A tryptophan on a strand of the target, the peptidase M15A C-terminal domain-containing protein from Betaproteobacteria, lies between a cluster of charged side chains and a largely nonpolar patch. A 66-residue minibinder lays its second helix across this surface. All structures and binding effects described here come from computation, and none has been measured.

Target sequence: MTPRKPVPALLLRDYYMGRDKLYRSELTRELRANARDTLRRVNRLLRRAGMMRKVSSGWRPAAINAGVPGAAKGSRHLTCLAIDLEDRDGALDAWCLAHLDVLETLGLWLENPQATIGWCHLQTRPPRSGSRVFMP

Starting binder sequence: DLFVRILHLLLDHDTRQALFRQVWRELRRVQRRAERAGLGGGSRSSRRSRRAQAMLRRIMRALAPQ

The predicted pose of the binder on its target:
């Protein structure tokens, strides 16, 4: 049996995208704890899926979020409770839809892939609807 | 497409994501309005609805990762 190469874990530096250096005072102890917990859950998901993905959006400081047209004031990215992963082929979105039980076990909620073509949005808090797959 | 490539160079992922979601929400509004009105056939209103939906889908494709 040939050993498979493990899926590399996403790192905090991948999640912070250099914003932790530019907006250091906004990255509180609570937010850092949230980020570690978000990556822990997401890395478990990616290992189950057997997929390697790049972070396309991680922590979004208030100044960054304010500069995004139409961004939600209460975006889960503000408090390190959400992540966007590149998903150009849609395979991670499709895998998540096929394994909602894994998302439930890990405490992850998926934004409807029809609203996230080319990326996968996952968060560690329920949306207002409470649905595992939610509308934006 | 050169236009789409330039668009992606000018807008970061966060901006494209937010715009994509806004356009998707608008597409849903147009669809629900058409459904409630029971639009059929070749009415002027039905034609406008189909054109609006087509335009919104084109915008979404341009905003999505290539």

The tryptophan is Trp119, and the binder meets it with Gln17 and Phe20 of helix 2 and Pro65 of its terminal loop. Early in helix 2, binder Asp14 pairs with target Arg19 and Arg60. Farther along, binder Arg21 pairs with target Glu111, and binder Trp24 rests against the target's last residues. This design is the first baseline, and a mutant replaces the baseline only when it is predicted to bind better.

Predicted affinity for the Phe20Leu mutant goes down. In the baseline, the phenylalanine ring lies against target Ala115, Ile117 and Trp119. The mutant cannot be placed reliably on the target, so its contacts are unknown. Leucine is also hydrophobic, which suggests that this patch needs the size or flat face of the ring as well.

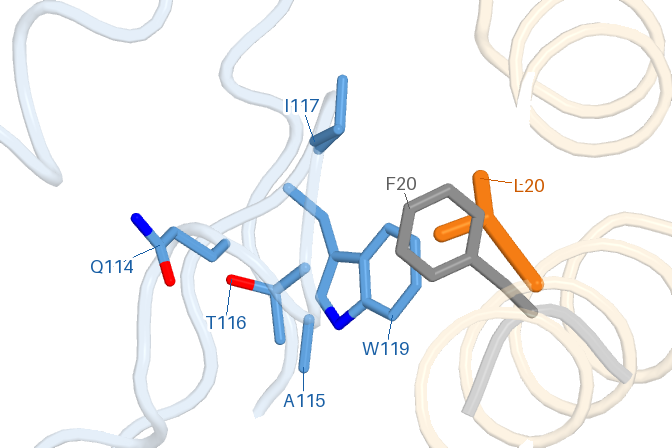
Phe20Leu beside target Ala115, Ile117 and Trp119, with the old side chain gray, the new one orange and target residues blue. Dashes in these pictures mark polar contacts in a single prediction; the text follows the consensus of the predictions, so the two can differ.

Versus the baseline, Arg25Ala is predicted to bind about equally well. The arginine, late in helix 2, touches target Pro136 and hydrogen-bonds to its backbone. Alanine makes no lasting contact, while binder Arg21 gains one with target Trp119. The lost hydrogen bond may be worth little because water can replace it. Arg25 stays.

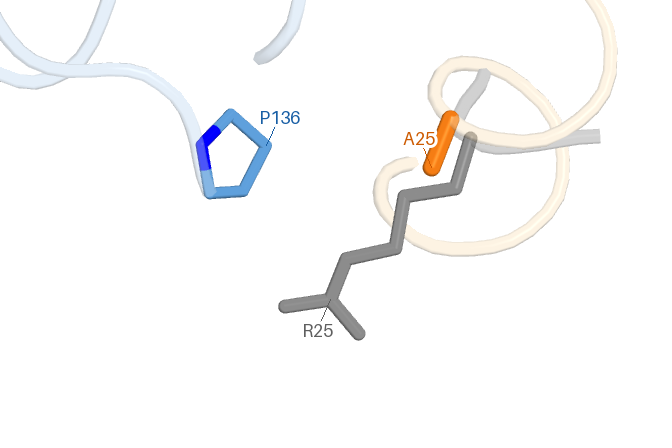
Arg25Ala beside target Pro136.

The computed effect of Ala18Gly on binding is detrimental. This helix 2 alanine only grazes the target stretch from Val68 to Ala71, and the mutant yields no dependable complex, so contacts do not explain the loss. One possibility is that glycine, with its flexible backbone, destabilizes the helix that carries the interface.

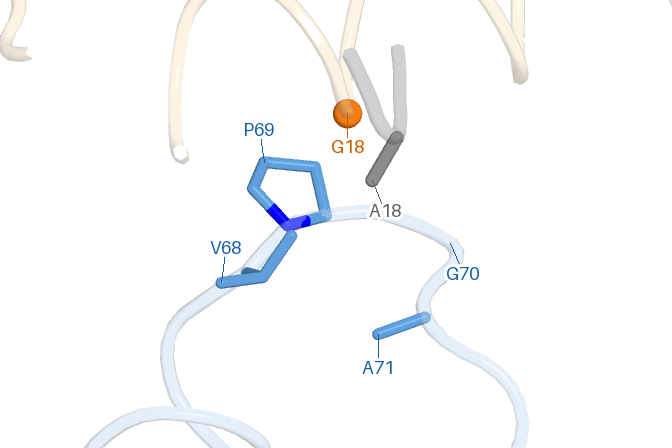
Ala18Gly with target Val68, Pro69, Gly70 and Ala71.

The Trp24Phe mutant shows improved predicted binding and becomes the baseline. Phenylalanine keeps the same target partners as tryptophan: Gln114, Ala115, Met135 and Pro136. Nearby, binder Arg21 gains a salt bridge to target Asp84 and contact with Trp119, and binder Arg28 reaches target Met135. The smaller ring may let its neighbors settle closer while still covering the patch.

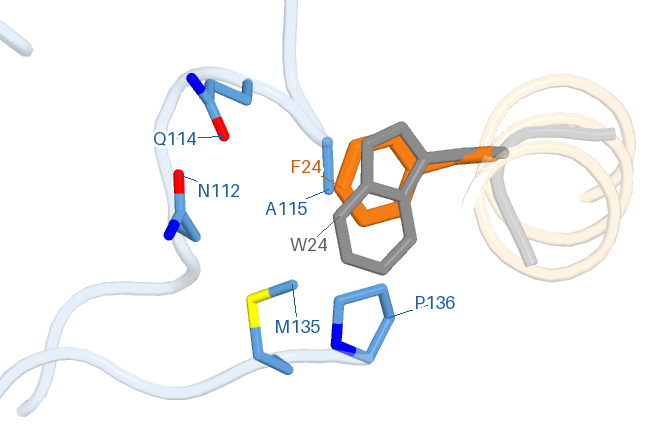
Trp24Phe among target Gln114, Ala115, Met135 and Pro136.

Predicted affinity goes up with Asp14Glu, and the edit is carried forward. Both acids form salt bridges with target Arg19 and Arg60 and a hydrogen bond with Ser57, but glutamate trades packing against Val68 for packing against Ser57 and Arg60. New hydrogen bonds run from binder His13 to the backbone of target Ser56 and from binder Gln17 to that serine, and binder Ala18 meets target Gly70. The extra methylene plausibly lets the acid reach the arginines with the helix better seated.

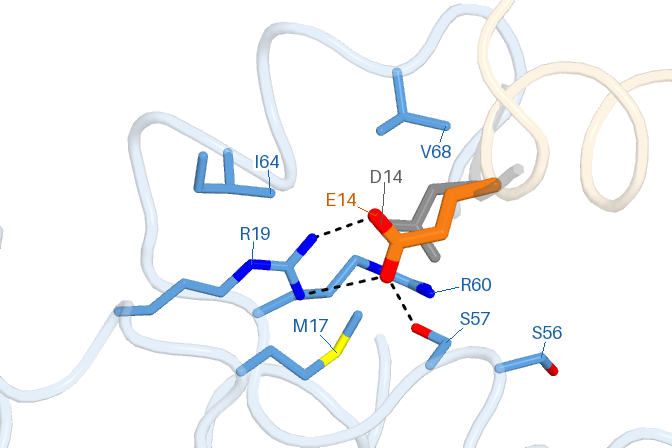
Asp14Glu with target Arg19, Ser56, Ser57, Arg60 and Val68.

Against the baseline, Phe20Arg/Met60Ala binds far worse in the prediction. No trustworthy complex emerges. The first edit puts a charge where the ring covers target Ala115, Ile117 and Trp119, and the second shortens a helix 3 residue that only brushes target Gln114. Losing the ring seems the likelier cause, although the edits cannot be separated.

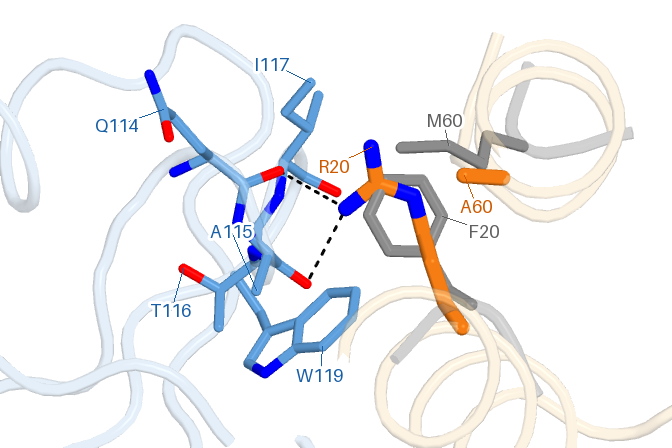
Phe20Arg/Met60Ala near target Gln114, Ala115, Ile117 and Trp119.

The modelled effect of His13Gln/Glu14Tyr is strongly detrimental. In the baseline, the histidine hydrogen-bonds to the backbone of target Ser56, and the glutamate pairs with target Arg19 and Arg60. The mutant's placement is uncertain, but a neutral tyrosine cannot form those salt bridges. That could account for the loss, and replacing the histidine may add to it.

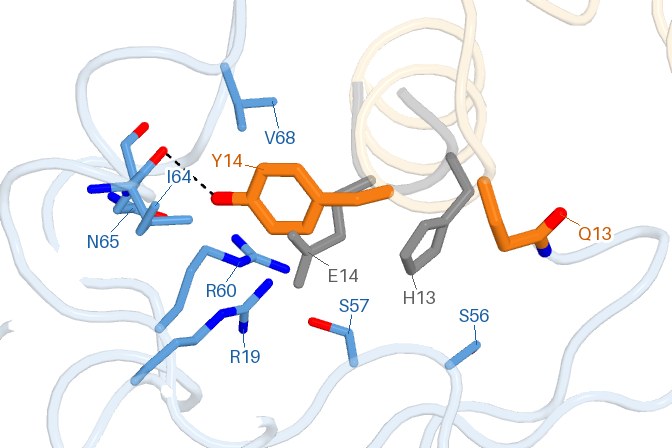
His13Gln/Glu14Tyr with target Arg19, Ser56, Ser57 and Arg60.

The Phe20Gln mutant shows reduced predicted binding. Glutamine still touches target Ile117 and Trp119 and adds a hydrogen bond to the Ile117 backbone, but it loses Ala115. Binder Arg21 also ends up near the like charge of target Arg60. A new hydrogen bond apparently does not repay the lost aromatic packing, perhaps because an amide must shed water to make it.

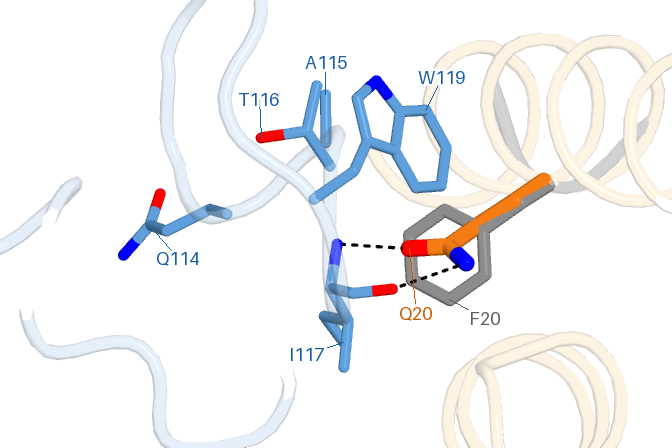
Phe20Gln beside target Ala115, Ile117 and Trp119.

Predicted affinity for Phe24Val/Ala64Ile drops sharply. Valine keeps target Ala115 but loses Gln114, Met135 and Pro136, while the isoleucine, in the binder's terminal loop, firms up a faint contact with target Ile117. Hydrogen bonds from binder His13 to target Ser56 and from binder Gln17 to target Asp84 also disappear. Valine is probably too short for the patch, though this pair does not isolate it.

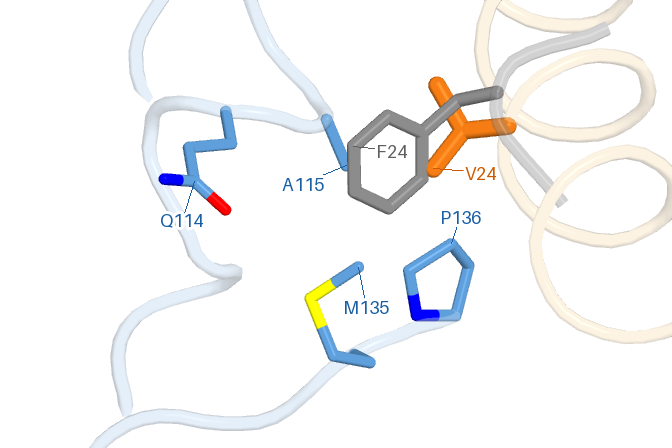
Phe24Val among target Gln114, Ala115, Met135 and Pro136.

Compared with the baseline, Phe24Thr/Gln66Tyr is expected to bind far worse. Threonine, like valine, reaches only target Ala115, and the same hydrogen bonds vanish. At the binder's last position, tyrosine exchanges a backbone hydrogen bond to target Arg88 for a hydrogen bond to Glu86 and packing against Glu86, Arg88 and Gly118. The resemblance to the previous mutant points toward the missing ring as a shared cause.

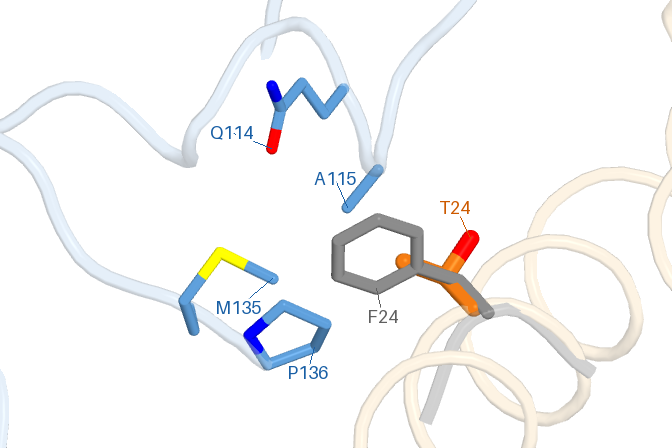
Phe24Thr with target Gln114, Ala115, Met135 and Pro136.

The predicted effect of Arg25Phe/Arg28Ile is unfavorable. At this end of helix 2, phenylalanine only skims target Pro136, where the arginine rests against it, while isoleucine makes firmer contact with target Met135. This roughly even trade does not explain the decline, and both arginines stay.

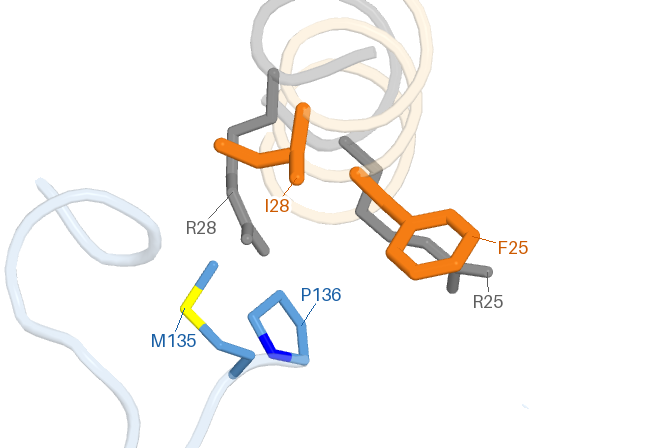
Arg25Phe/Arg28Ile beside target Met135 and Pro136.

The Val4Ala/Gln17Lys mutant shows improved computed binding, and both edits join the baseline. Position 4, in helix 1, has no persistent target contact before or after. Lysine preserves the glutamine's hydrogen bond to target Ser56 and its packing against Trp119, and turns a hydrogen bond with Asp84 into a salt bridge. Binder Glu14 now lies near that same target acid, so the positive charge may also ease their repulsion. Lysine is the likelier contributor, but it is not tested alone.

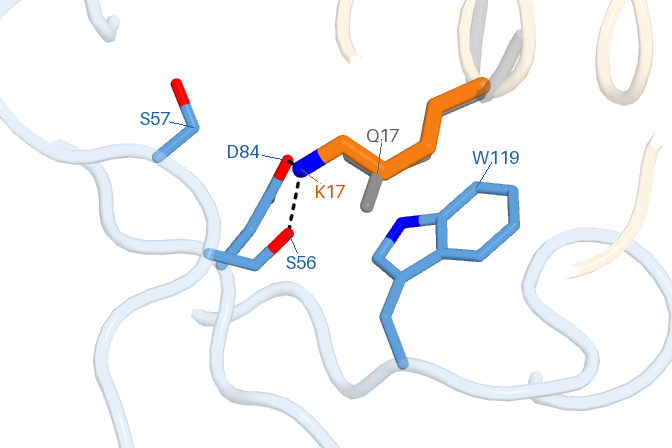
Gln17Lys with target Ser56, Ser57, Asp84 and Trp119.

Predicted affinity stays about the same with Gln22Ser. This helix 2 glutamine hydrogen-bonds to the backbone of target Gly70, which the shorter serine hardly reaches. As at binder position 25, a peripheral hydrogen bond seems to add little. The baseline keeps Gln22.

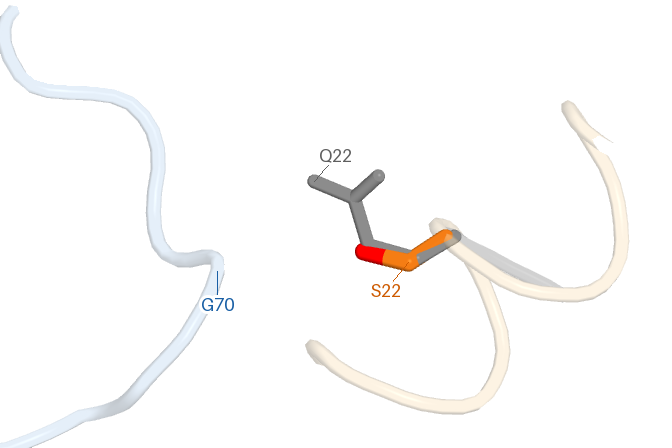
Gln22Ser beside target Gly70.

Versus the baseline, His13Phe/Arg21Ser is predicted to bind far worse. Phenylalanine touches target Ser56 but cannot make the histidine's hydrogen bond. Serine gives up the arginine's salt bridge to target Glu111 and its packing against Pro136, leaving only glancing contacts. Each edit removes a polar interaction, so either or both may be responsible.

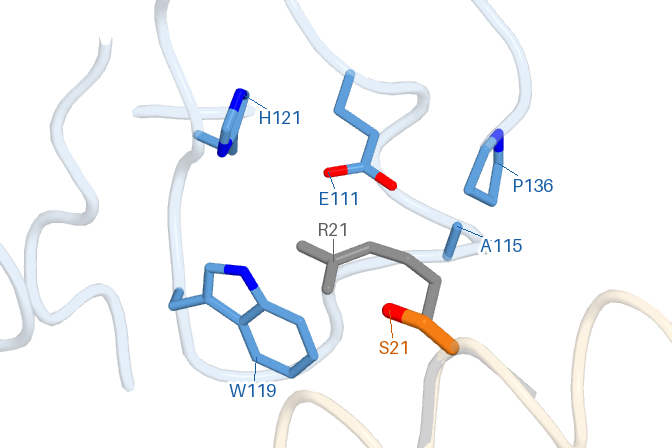
Arg21Ser with target Glu111, Ala115, Trp119 and Pro136.

The computed effect of Phe24Met is severely detrimental. The baseline ring spans target Gln114, Ala115, Met135 and Pro136, whereas the mutant has no reliably modelled binding arrangement. Methionine is sizeable and nonpolar but flexible, so this single edit suggests that the patch favors a rigid, flat side chain.

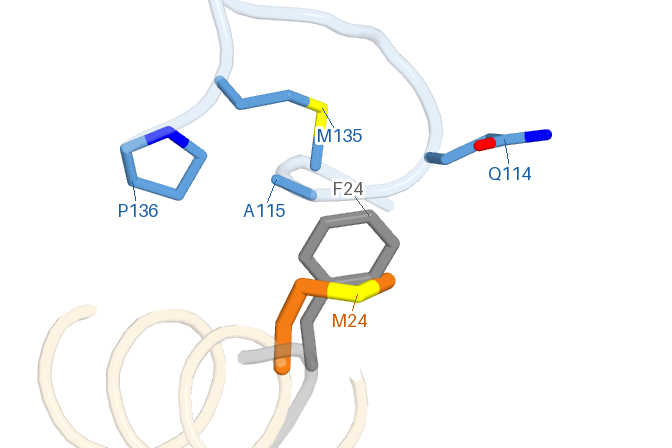
Phe24Met among target Gln114, Ala115, Met135 and Pro136.

The Lys17Phe mutant shows greatly reduced predicted binding. Its contacts cannot be assigned with confidence. A ring might seem a natural neighbor for target Trp119, but it can neither pair with Asp84 nor hydrogen-bond to Ser56. Lysine probably suits this spot because its carbon chain serves the tryptophan while its charged tip serves the polar residues.

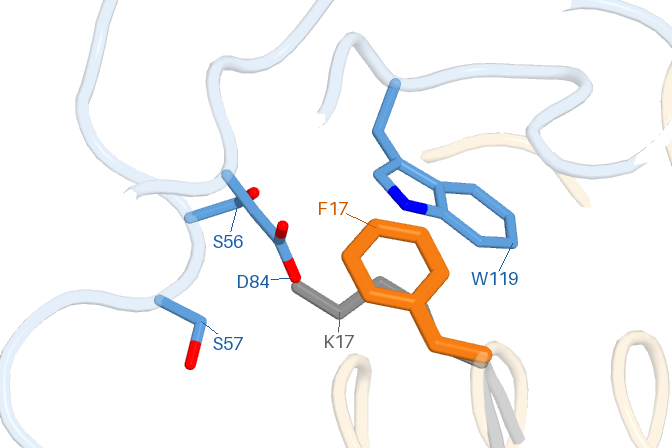
Lys17Phe with target Ser56, Ser57, Asp84 and Trp119.

Predicted affinity for Arg21Asp falls steeply. Aspartate still touches target Pro136, but the salt bridge to Glu111 gives way to a close approach of negative charges, and binder Ala18 loses contact with target Gly70. Replacing attraction with repulsion is the simplest explanation.

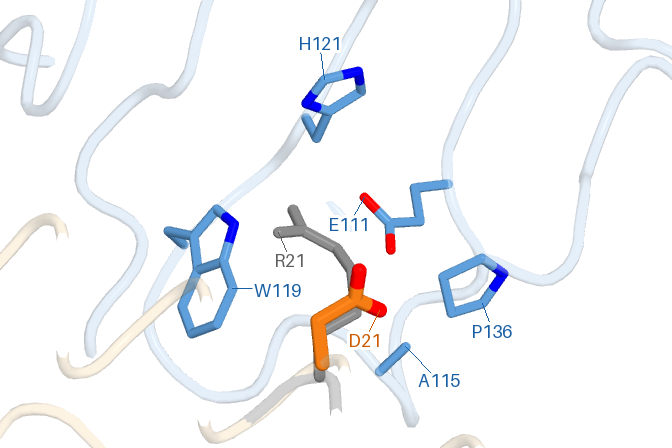
Arg21Asp beside target Glu111, Trp119 and Pro136.

The best design of the series is Val4Ala/Asp14Glu/Gln17Lys/Trp24Phe. It is predicted to bind far better than the starting design, and its interface is modelled with confidence.

Final binder sequence: DLFARILHLLLDHETRKALFRQVFRELRRVQRRAERAGLGGGSRSSRRSRRAQAMLRRIMRALAPQ

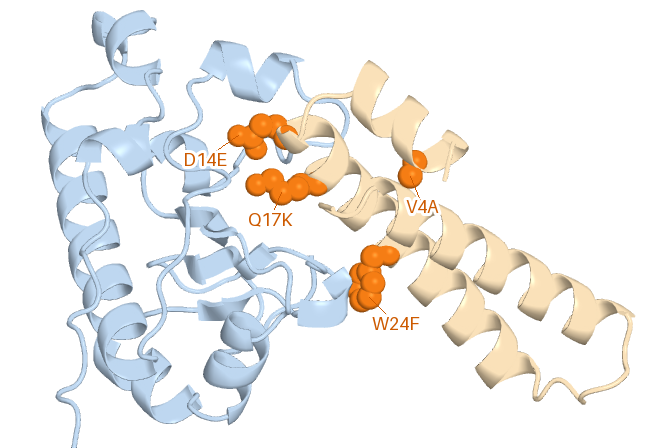
The whole final complex, with the target pale blue, the binder pale orange and the side chains that differ from the start as orange spheres.

The predictions favor a binder whose second helix matches the target's charges at positions 14, 17 and 21. Position 14 wants an acid for target Arg19 and Arg60, preferably glutamate. Position 17 does best with lysine, which reaches target Asp84 while lying against Trp119, and position 21 with arginine facing target Glu111. The nonpolar side of the interface rests on phenylalanine at position 20, against target Ala115, Ile117 and Trp119, and at position 24, against target Gln114, Ala115, Met135 and Pro136. Binder His13 is prudent to keep, though it is only ever changed alongside another residue, while positions 22 and 25 each tolerate a smaller side chain.

The same predictions argue against glycine at binder position 18, an acid at 21, phenylalanine at 17, and hydrophobic replacements at 25 and 28 together. Every mutant that gives up the aromatic ring at 20 or 24 fares worse, even when it gains a hydrogen bond, and at 24 the compact ring of phenylalanine is favored over the larger one of tryptophan.